Designing a minibinder against an HTH crp-type domain-containing protein

The target is an HTH crp-type domain-containing protein, with the sequence: MYNSQFTSSVPKLSVIRSFKRREALPLGKNALWQIQRGAVRAFTFAEDGTLIALGFWGSGDIVGLPLAQIQPYEVECLTDVNARALPLSETENLTQVMLAHLHQTQELLRIRHGQIYDRLQQFLGWLADKFGCECDRGKVIQLRLTHQDIAEVLGTTRVTVTRLMSQLEQEGTIGWSEPHWILWHPGVERF

The starting binder is: DDEDEEIYREDIREAIDDFEYYLGRTGRFYEADLERERRGERRIRGRGFTREDFEEAVEDIIEDLEYDLRMARRRYRYRRAQRRR

This is the structural model for those sequences.
Amino acid sequence: MYNSQFTSSVPKLSVIRSFKRREALPLGKNALWQIQRGAVRAFTFAEDGTLIALGFWGSGDIVGLPLAQIQPYEVECLTDVNARALPLSETENLTQVMLAHLHQTQELLRIRHGQIYDRLQQFLGWLADKFGCECDRGKVIQLRLTHQDIAEVLGTTRVTVTRLMSQLEQEGTIGWSEPHWILWHPGVERF
Amino acid sequence: DDEDEEIYREDIREAIDDFEYYLGRTGRFYEADLERERRGERRIRGRGFTREDFEEAVEDIIEDLEYDLRMARRRYRYRRAQRRR
Repeated sequence: MYNSQFTSSVPKLSVIRSFKRREALPLGKNALWQIQRGAVRAFTFAEDGTLIALGFWGSGDIVGLPLAQIQPYEVECLTDVNARALPLSETENLTQVMLAHLHQTQELLRIRHGQIYDRLQQFLGWLADKFGCECDRGKVIQLRLTHQDIAEVLGTTRVTVTRLMSQLEQEGTIGWSEPHWILWHPGVERF
Repeated sequence: DDEDEEIYREDIREAIDDFEYYLGRTGRFYEADLERERRGERRIRGRGFTREDFEEAVEDIIEDLEYDLRMARRRYRYRRAQRRR
């Protein structure tokens, strides 16, 4: 009597894991994550404890410890996240993945230069380009970033970010789509 | 040392200030939406911004506060560990 009731050949949804906002992704030296839904950030600490953002990654992007060359290195969820675990040995197009990480590092370095008002606008525009959802009035940045999160990226204080965000809102450069989502609509008259 | 503790206390104060800021803004957003509905000026059609939506936003803000407090403590512990090297 043979047993004919299997083989399972379907890639199981069990390799896709769910994480809550602000939860850390598990990291291993031979494992990567492909983000299926949601957004994450990578960061490290400076010696004085300052958080330094290393990257922001969303749907379709690949992240993980093998791509890091700095310690400490952490990846945390900015939204609820679904991600697929990928063994390093099974990851295709690693060169393209590494180039994407290099490119974003260069963009984030450029954003850290200049006056804070300009840096904030460059960062919001960058977020809108990467994570924005088009609407009639501009782009909705579907991330709940606190003013503290933004201050850490820009190398300034939360109070400064709050003041500049209020200024951008008064100038019509930003609005709010949900209680927590930024509506980005540059091109409104500025003086 | 005293400087590390002062930074930690400032981080906590900033976390509380952020909580109060977002709570205030969320409350004003809810009140403005109620006023628009009362006037018949609702611009976004659908169910509007309900009491349940407001309560969810408050829960999110509380979660953010808890996170900020954890990170303040973690930064403090990290700074202390660096000094021991």

All structures and outcomes here are model predictions, untested by experiment.

1. Claim: with E to D at position 14 and Y to F at position 22, in its first helix, the binder holds the target about as well as before. True or false? Result: False; predicted binding improves, and this design becomes the current lead. Where E14 only grazed target R158, the shorter D14 forms a salt bridge, as does binder D17. Lacking a hydroxyl, F22 gives up a hydrogen bond to the target H147 backbone, but stays against T146 and H147 and reaches W176. Binder D18 now bonds to that backbone, which may offset the loss.

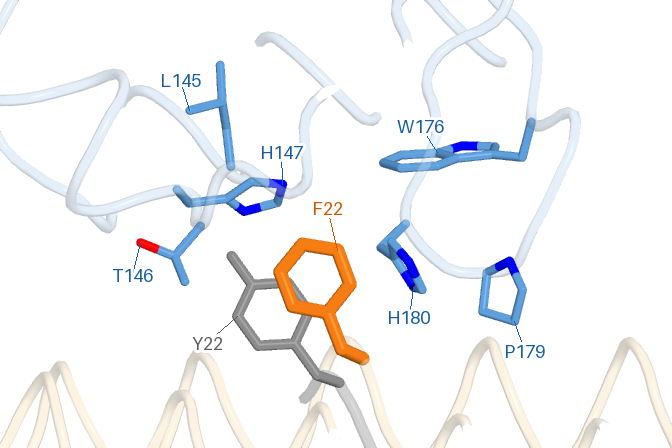
Y to F at position 22, with the old side chain gray, the new one orange, and target residues including T146, H147 and W176 blue. In every panel, a dashed line is a polar contact in that particular model; only those that persist from model to model count as bonds in the text.

2. Is a design with R to I at position 25 and R to Q at position 74, one in each helix, affinity-enhancing, affinity-reducing or neutral? Result: Affinity-reducing, by prediction. I25 still rests on target W176 and P179, and Q74 on target F45, but the salt bridges to target E169 and E74 disappear. Arginine probably suits these sites because its long stem can lie against a ring while its charged tip meets an acid.

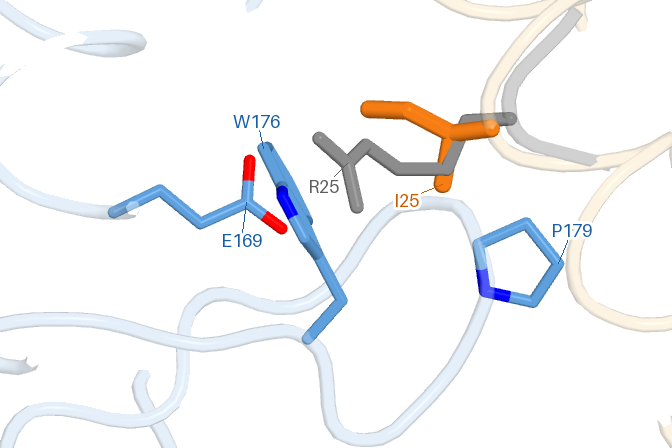
R to I at position 25, beside target E169, W176 and P179.

3. How do D to P at position 18 and Y to L at position 21 look for binding? Result: Poor; modelled binding deteriorates. D18 hydrogen-bonded to the backbone of target H147 and Q148 and paired with R158; proline merely touches R158 and may strain the first helix. L21 hardly reaches target T162, whereas the tyrosine covered it and H147. Either substitution could be responsible.

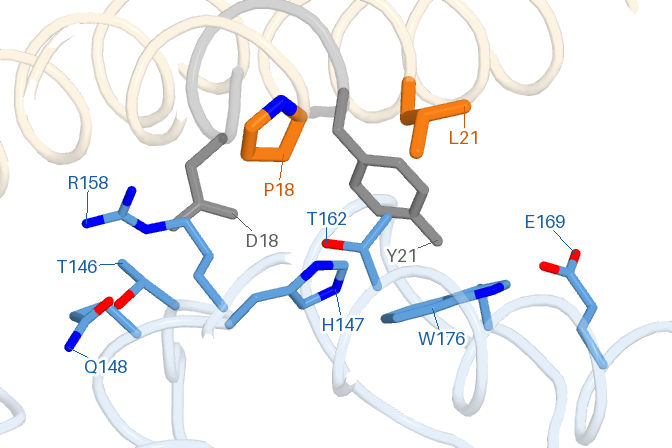
D to P at position 18 and Y to L at position 21, near target H147, Q148, R158 and T162.

4. Claim: a design with D to E at position 60 and M to H at position 71, in the second helix, binds about as well as the current lead. True or false? Result: False; it is predicted to bind worse. E60 keeps the salt bridge to target R144, and H71 meets target F43, F45 and L51, as methionine did. Polar histidine may suit that oily patch less well, though binder D18 also loses its bond to the target H147 backbone.

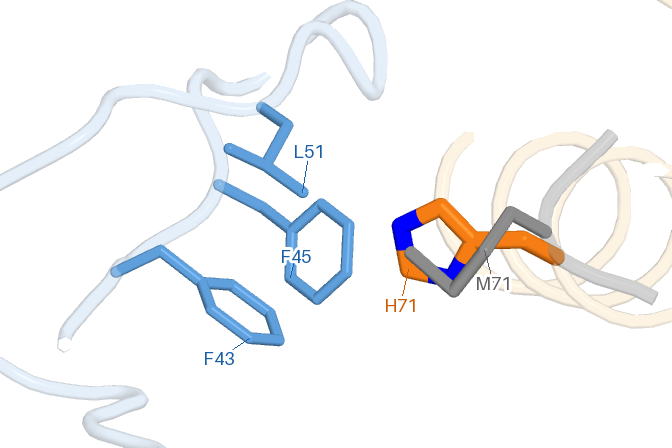
M to H at position 71, with target F43, F45 and L51.

5. Would you class D to E at position 18 with I to V at position 61 as affinity-enhancing, affinity-reducing or neutral? Result: Affinity-enhancing in the model, and the current lead takes on both substitutions. The longer E18 keeps the hydrogen bonds to the target H147 and Q148 backbone and adds contact with T146, although its salt bridge to R158 lapses. On the second helix, V61 brushes target H180, where isoleucine had no lasting contact, and binder A57 settles against that histidine. The smaller valine may let the helix sit closer.

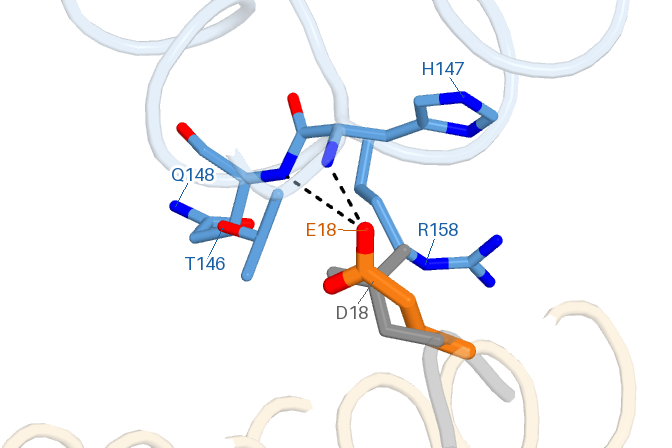
D to E at position 18, with target T146, H147, Q148 and R158.

6. What is the outlook for E to I at position 18 with R to W at position 70? Result: Very poor; predicted binding falls sharply. I18 still touches target R158, but its hydrocarbon side chain cannot accept hydrogen bonds from the H147 and Q148 backbone. On the second helix, R70 only skimmed target R22, and W70 finds no stable partner. The contacts therefore suggest position 18 as the likelier cause.

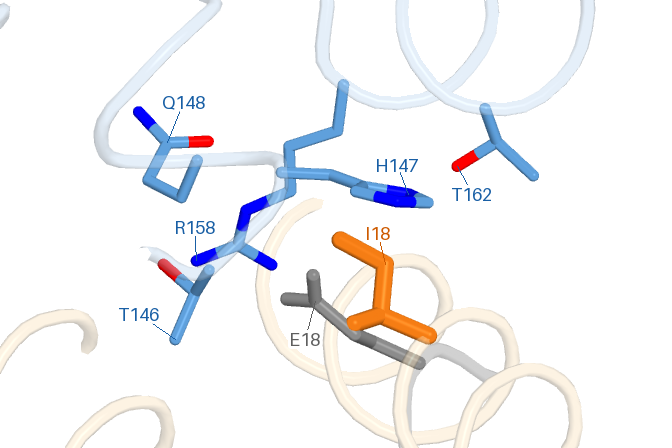
E to I at position 18, near target H147, Q148 and R158.

7. Claim: E to N at position 18 with R to V at position 79 leaves binding about equal to the current lead's. True or false? Result: False; computed binding is weaker. N18 retains the bond to the target H147 backbone but loses Q148 and R158, suggesting that a short, neutral amide only partly replaces the acid. Near the end of the second helix, V79 touches target D48 as arginine did, though without a complementary charge.

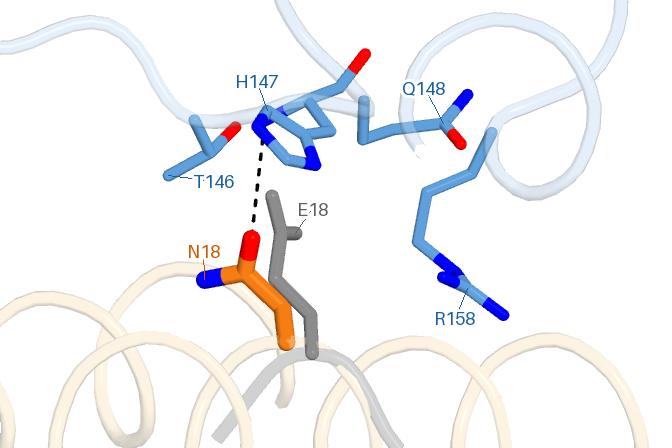
E to N at position 18, with target T146, H147, Q148 and R158.

8. Does E to N at position 18, now with Y to T at position 21, enhance affinity, reduce it or leave it alone? Result: It reduces predicted affinity. N18 again bonds to the target H147 backbone without engaging Q148 or R158. The small T21 scarcely meets target H147 and leaves T162, so the broad surface of the tyrosine ring is probably missed too.

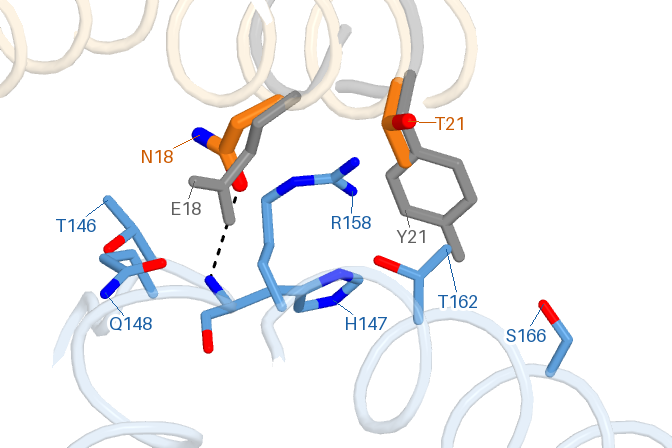
E to N at position 18 and Y to T at position 21, near target H147, Q148, R158 and T162.

9. How do F to Y at position 29 and G to P at position 48 look for binding? Result: Promising; predicted binding improves, making this the current lead. On the first helix, F29 lay against target E178 and P179. Y29 keeps those contacts, extends to W176 and S177, and hydrogen-bonds to the S177 backbone, presumably through its new hydroxyl. Neither glycine nor proline at position 48 holds the target, but proline could help by stiffening the binder's loop, so the credit cannot be assigned.

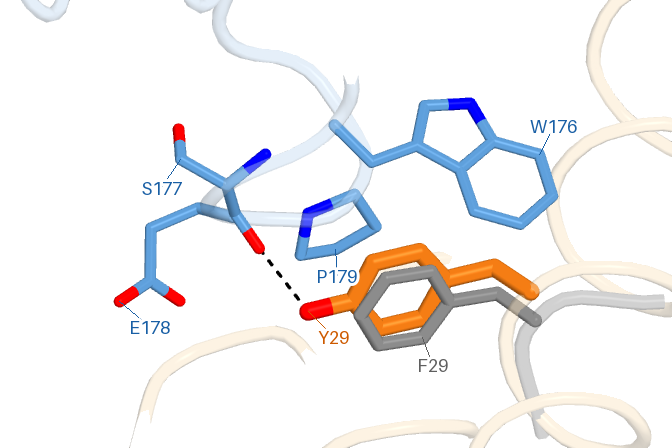
F to Y at position 29, alongside target W176, S177, E178 and P179.

10. Claim: a design with E to L at position 18 and R to F at position 75 roughly matches the current lead. True or false? Result: False; it is expected to bind far worse. L18 stays against target H147 and R158 but forfeits the backbone hydrogen bonds. On the second helix, F75 keeps arginine's contacts with target F45 and G49 and adds D48, placing an uncharged ring beside an acid. The whole binder shifts, and its R25 loses the salt bridge to target E169.

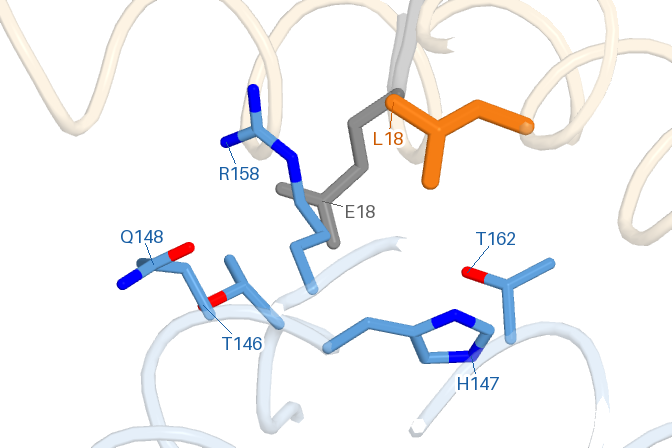
E to L at position 18, near target H147, Q148 and R158.

11. Is D to E at position 64 with R to W at position 79 affinity-enhancing, affinity-reducing or neutral? Result: Affinity-reducing, the model predicts. Midway along the second helix, D64 bridged target R21 and R144. The longer E64 pairs with target R21 and R22 instead, and binder E63 also loses its bridge to R144, so reach seems to matter as well as charge. W79 remains against target D48, where the missing positive charge may add to the cost.

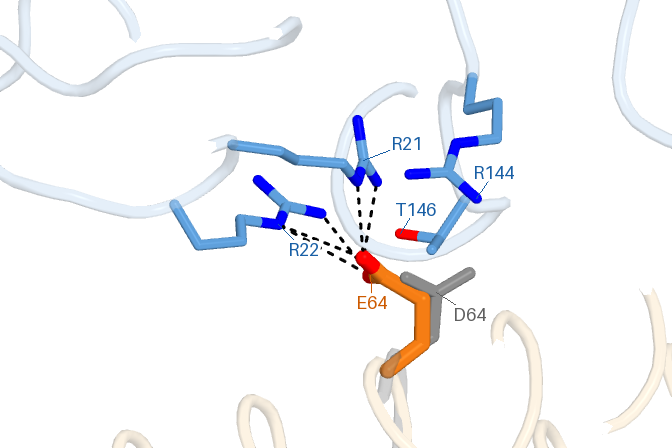
D to E at position 64, among target R21, R22, R144 and T146.

12. How does binding fare with D to E at position 60 and D to Y at position 64? Result: Very poorly; the predicted loss is large. Y64 lies against target R21, R144 and T146 but cannot form aspartate's salt bridges. E60 preserves its pairing with target R144 and adds a hydrogen bond to H180. Removing the acid from between the target's arginines is thus the more plausible cause.

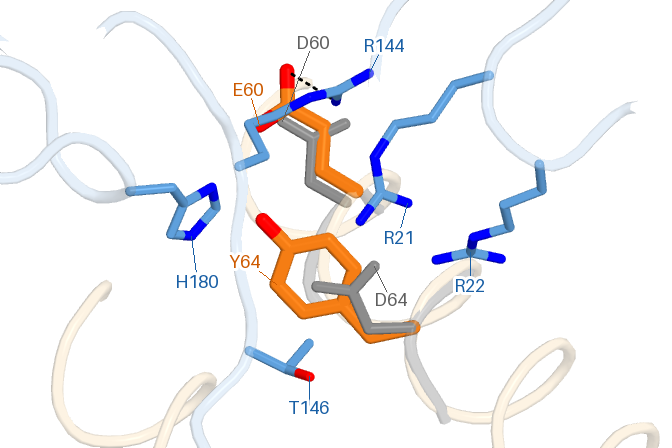
D to Y at position 64 and D to E at position 60, near target R21, R144, T146 and H180.

13. Claim: with R to K at position 28 and R to Q at position 42, the design binds about as well as the current lead. True or false? Result: True, as predicted binding is about equal, and the current lead stays. On the first helix, K28 only brushes target W176, like the arginine before it. In the loop, Q42 gives up a salt bridge to target D136 but also escapes the like charge of target R137. The effects may cancel.

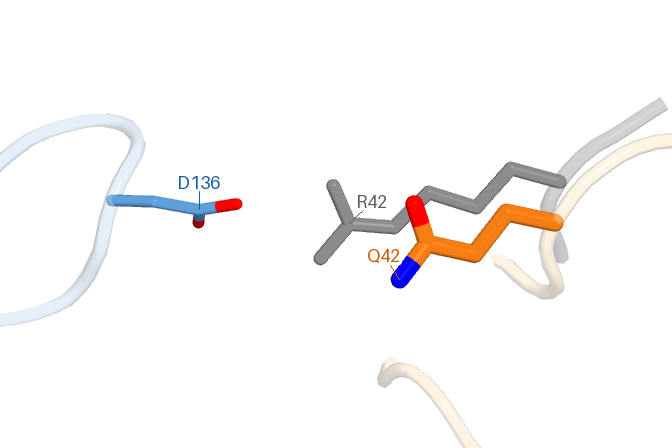
R to Q at position 42, with target D136.

14. Would you class Y to L at position 29 with Y to L at position 78 as affinity-enhancing, affinity-reducing or neutral? Result: Affinity-reducing, as modelled. L29 keeps only P179 of the target stretch beginning at W176, and the bond to the S177 backbone goes. Late in the second helix, L78 holds target F45 but lets go of E47 and P72. Leucine appears too small to cover what either tyrosine did.

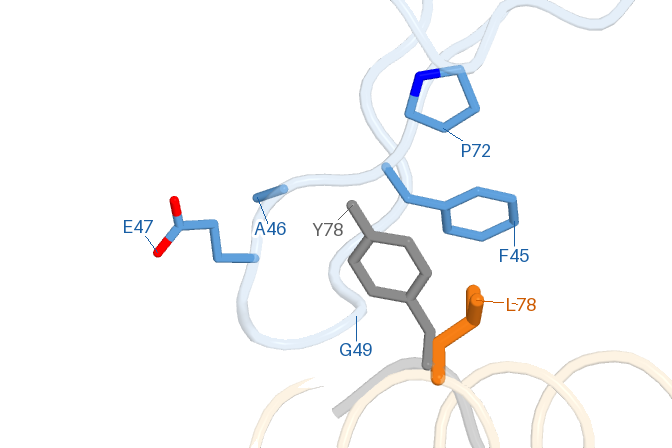
Y to L at position 78, near target F45, E47 and P72.

15. How do F to H at position 49 and R to I at position 74 look for binding? Result: Very poor; computed binding deteriorates greatly. The binder's loop residue F49 leaned on target P179, a contact the more polar H49 does not sustain, and binder Y29 loses its hold on target S177. I74 still touches target F45 but, like glutamine earlier, cannot form the salt bridge to target E74. Losses at these separate sites may add up.

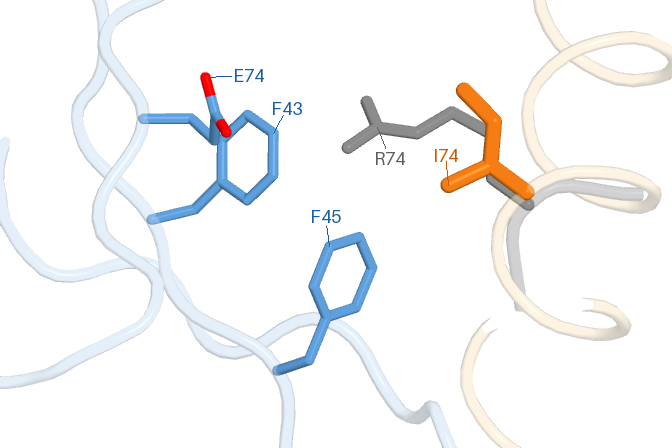
R to I at position 74, beside target F43, F45 and E74.

16. Claim: F to L at position 49 with R to D at position 75 makes little difference to binding. True or false? Result: False; predicted binding is much weaker. L49 also fails to hold target P179, and binder Y29 again loses its bond to target S177, hinting that phenylalanine supports this region. D75 scarcely reaches target F45 and G49, which arginine lay against, and its negative charge may be unwelcome near target E152.

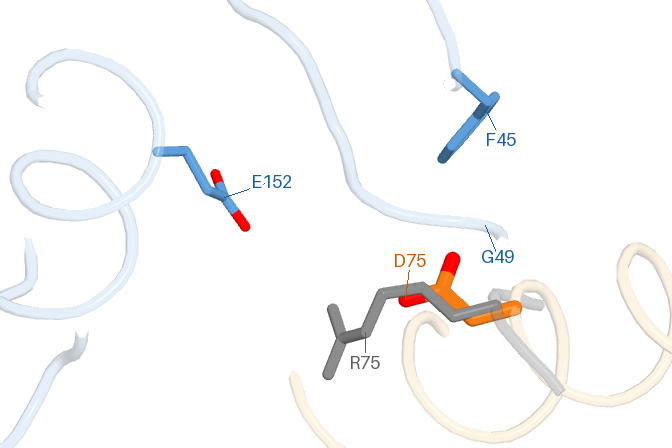
R to D at position 75, with target F45, G49 and E152.

17. Does R to P at position 75 with Q to A at position 82 enhance affinity, reduce it or leave it alone? Result: It greatly reduces expected affinity. P75 loses target F45 and only skims G49, while A82 gives up glutamine's faint contact with target E47. The binder also shifts on the target. Proline lacks the backbone NH that a helix needs, so it may distort the second helix as well as removing arginine's contacts.

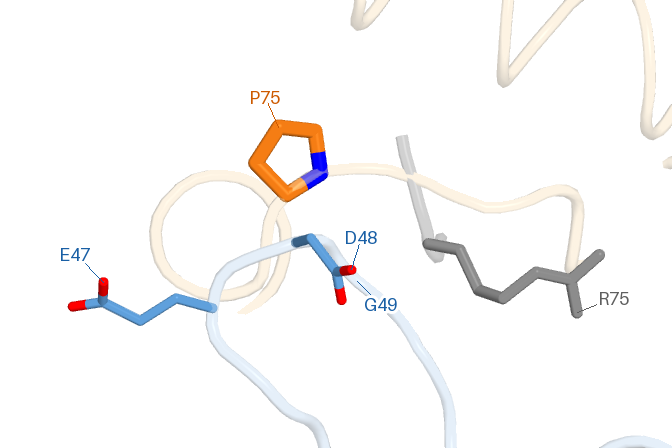
R to P at position 75, with the old binder overlaid on the new pose, near target E47, D48 and G49.

18. What is the outlook for V to I at position 61 with Q to V at position 82? Result: Poor; modelled binding declines. I61 and V82 make fuller contact with target H180 and E47, respectively, than the residues they replace, so their own contacts do not explain the decline. Elsewhere, binder T26 loses target H180 and binder R42 loses target D136, perhaps because the bulkier isoleucine alters the fit.

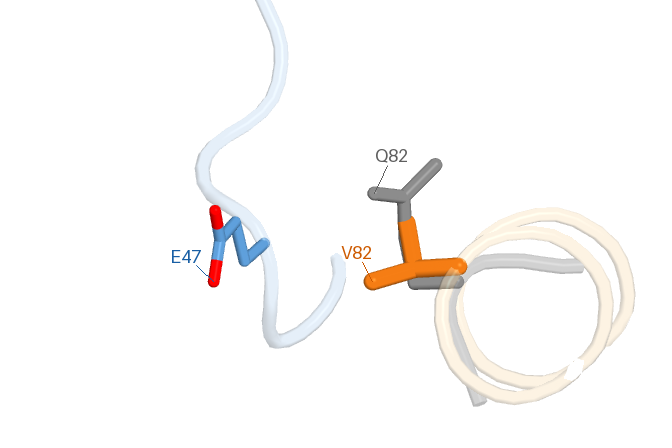
Q to V at position 82, beside target E47.

The best overall is design 9, predicted to bind far better than the starting binder. It carries E to D at position 14, D to E at 18, Y to F at 22, F to Y at 29, G to P at 48 and I to V at 61.

Its sequence is: DDEDEEIYREDIRDAIDEFEYFLGRTGRYYEADLERERRGERRIRGRPFTREDFEEAVEDVIEDLEYDLRMARRRYRYRRAQRRR

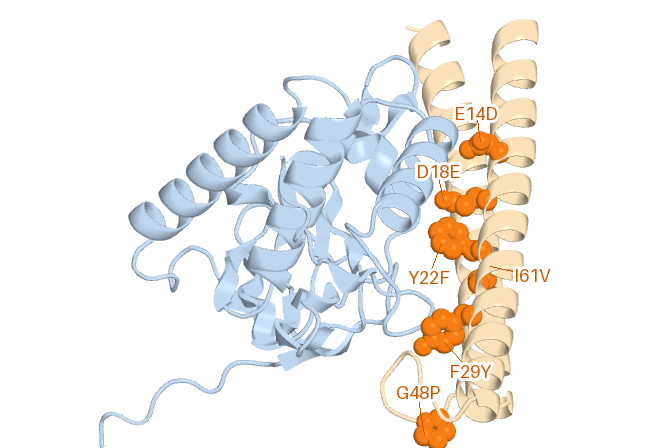
The final complex, with the target pale blue, the binder pale orange, and side chains that differ from the start as orange spheres.

What does this target want from a binder? The substitutions come in pairs, so preferences at single positions are inferences. On the binder's first helix, the predictions favor acids at positions 14 and 18: aspartate to pair with target R158, and glutamate to accept hydrogen bonds from the target H147 and Q148 backbone. They also favor the binder's aromatic Y21 and F22 against target H147, its R25 reaching target W176 and E169, and its Y29 and loop residue F49 around target P179.

On the second helix, the predictions favor the binder's acidic D60, E63 and D64 facing target R144, with the short D64 also reaching target R21, and a compact valine at position 61. Farther along, binder M71, R74, R75 and Y78 gather around target F45, offering long or broad side chains, with R74 also pairing with target E74.

The predictions weigh against uncharged residues at binder positions 18 and 64, smaller replacements for the interface aromatics, loss of the arginines at 25, 74 and 75, and proline within either helix. Across these designs, merely touching the same target residue seldom appears to make up for a lost hydrogen bond or a well-placed charge.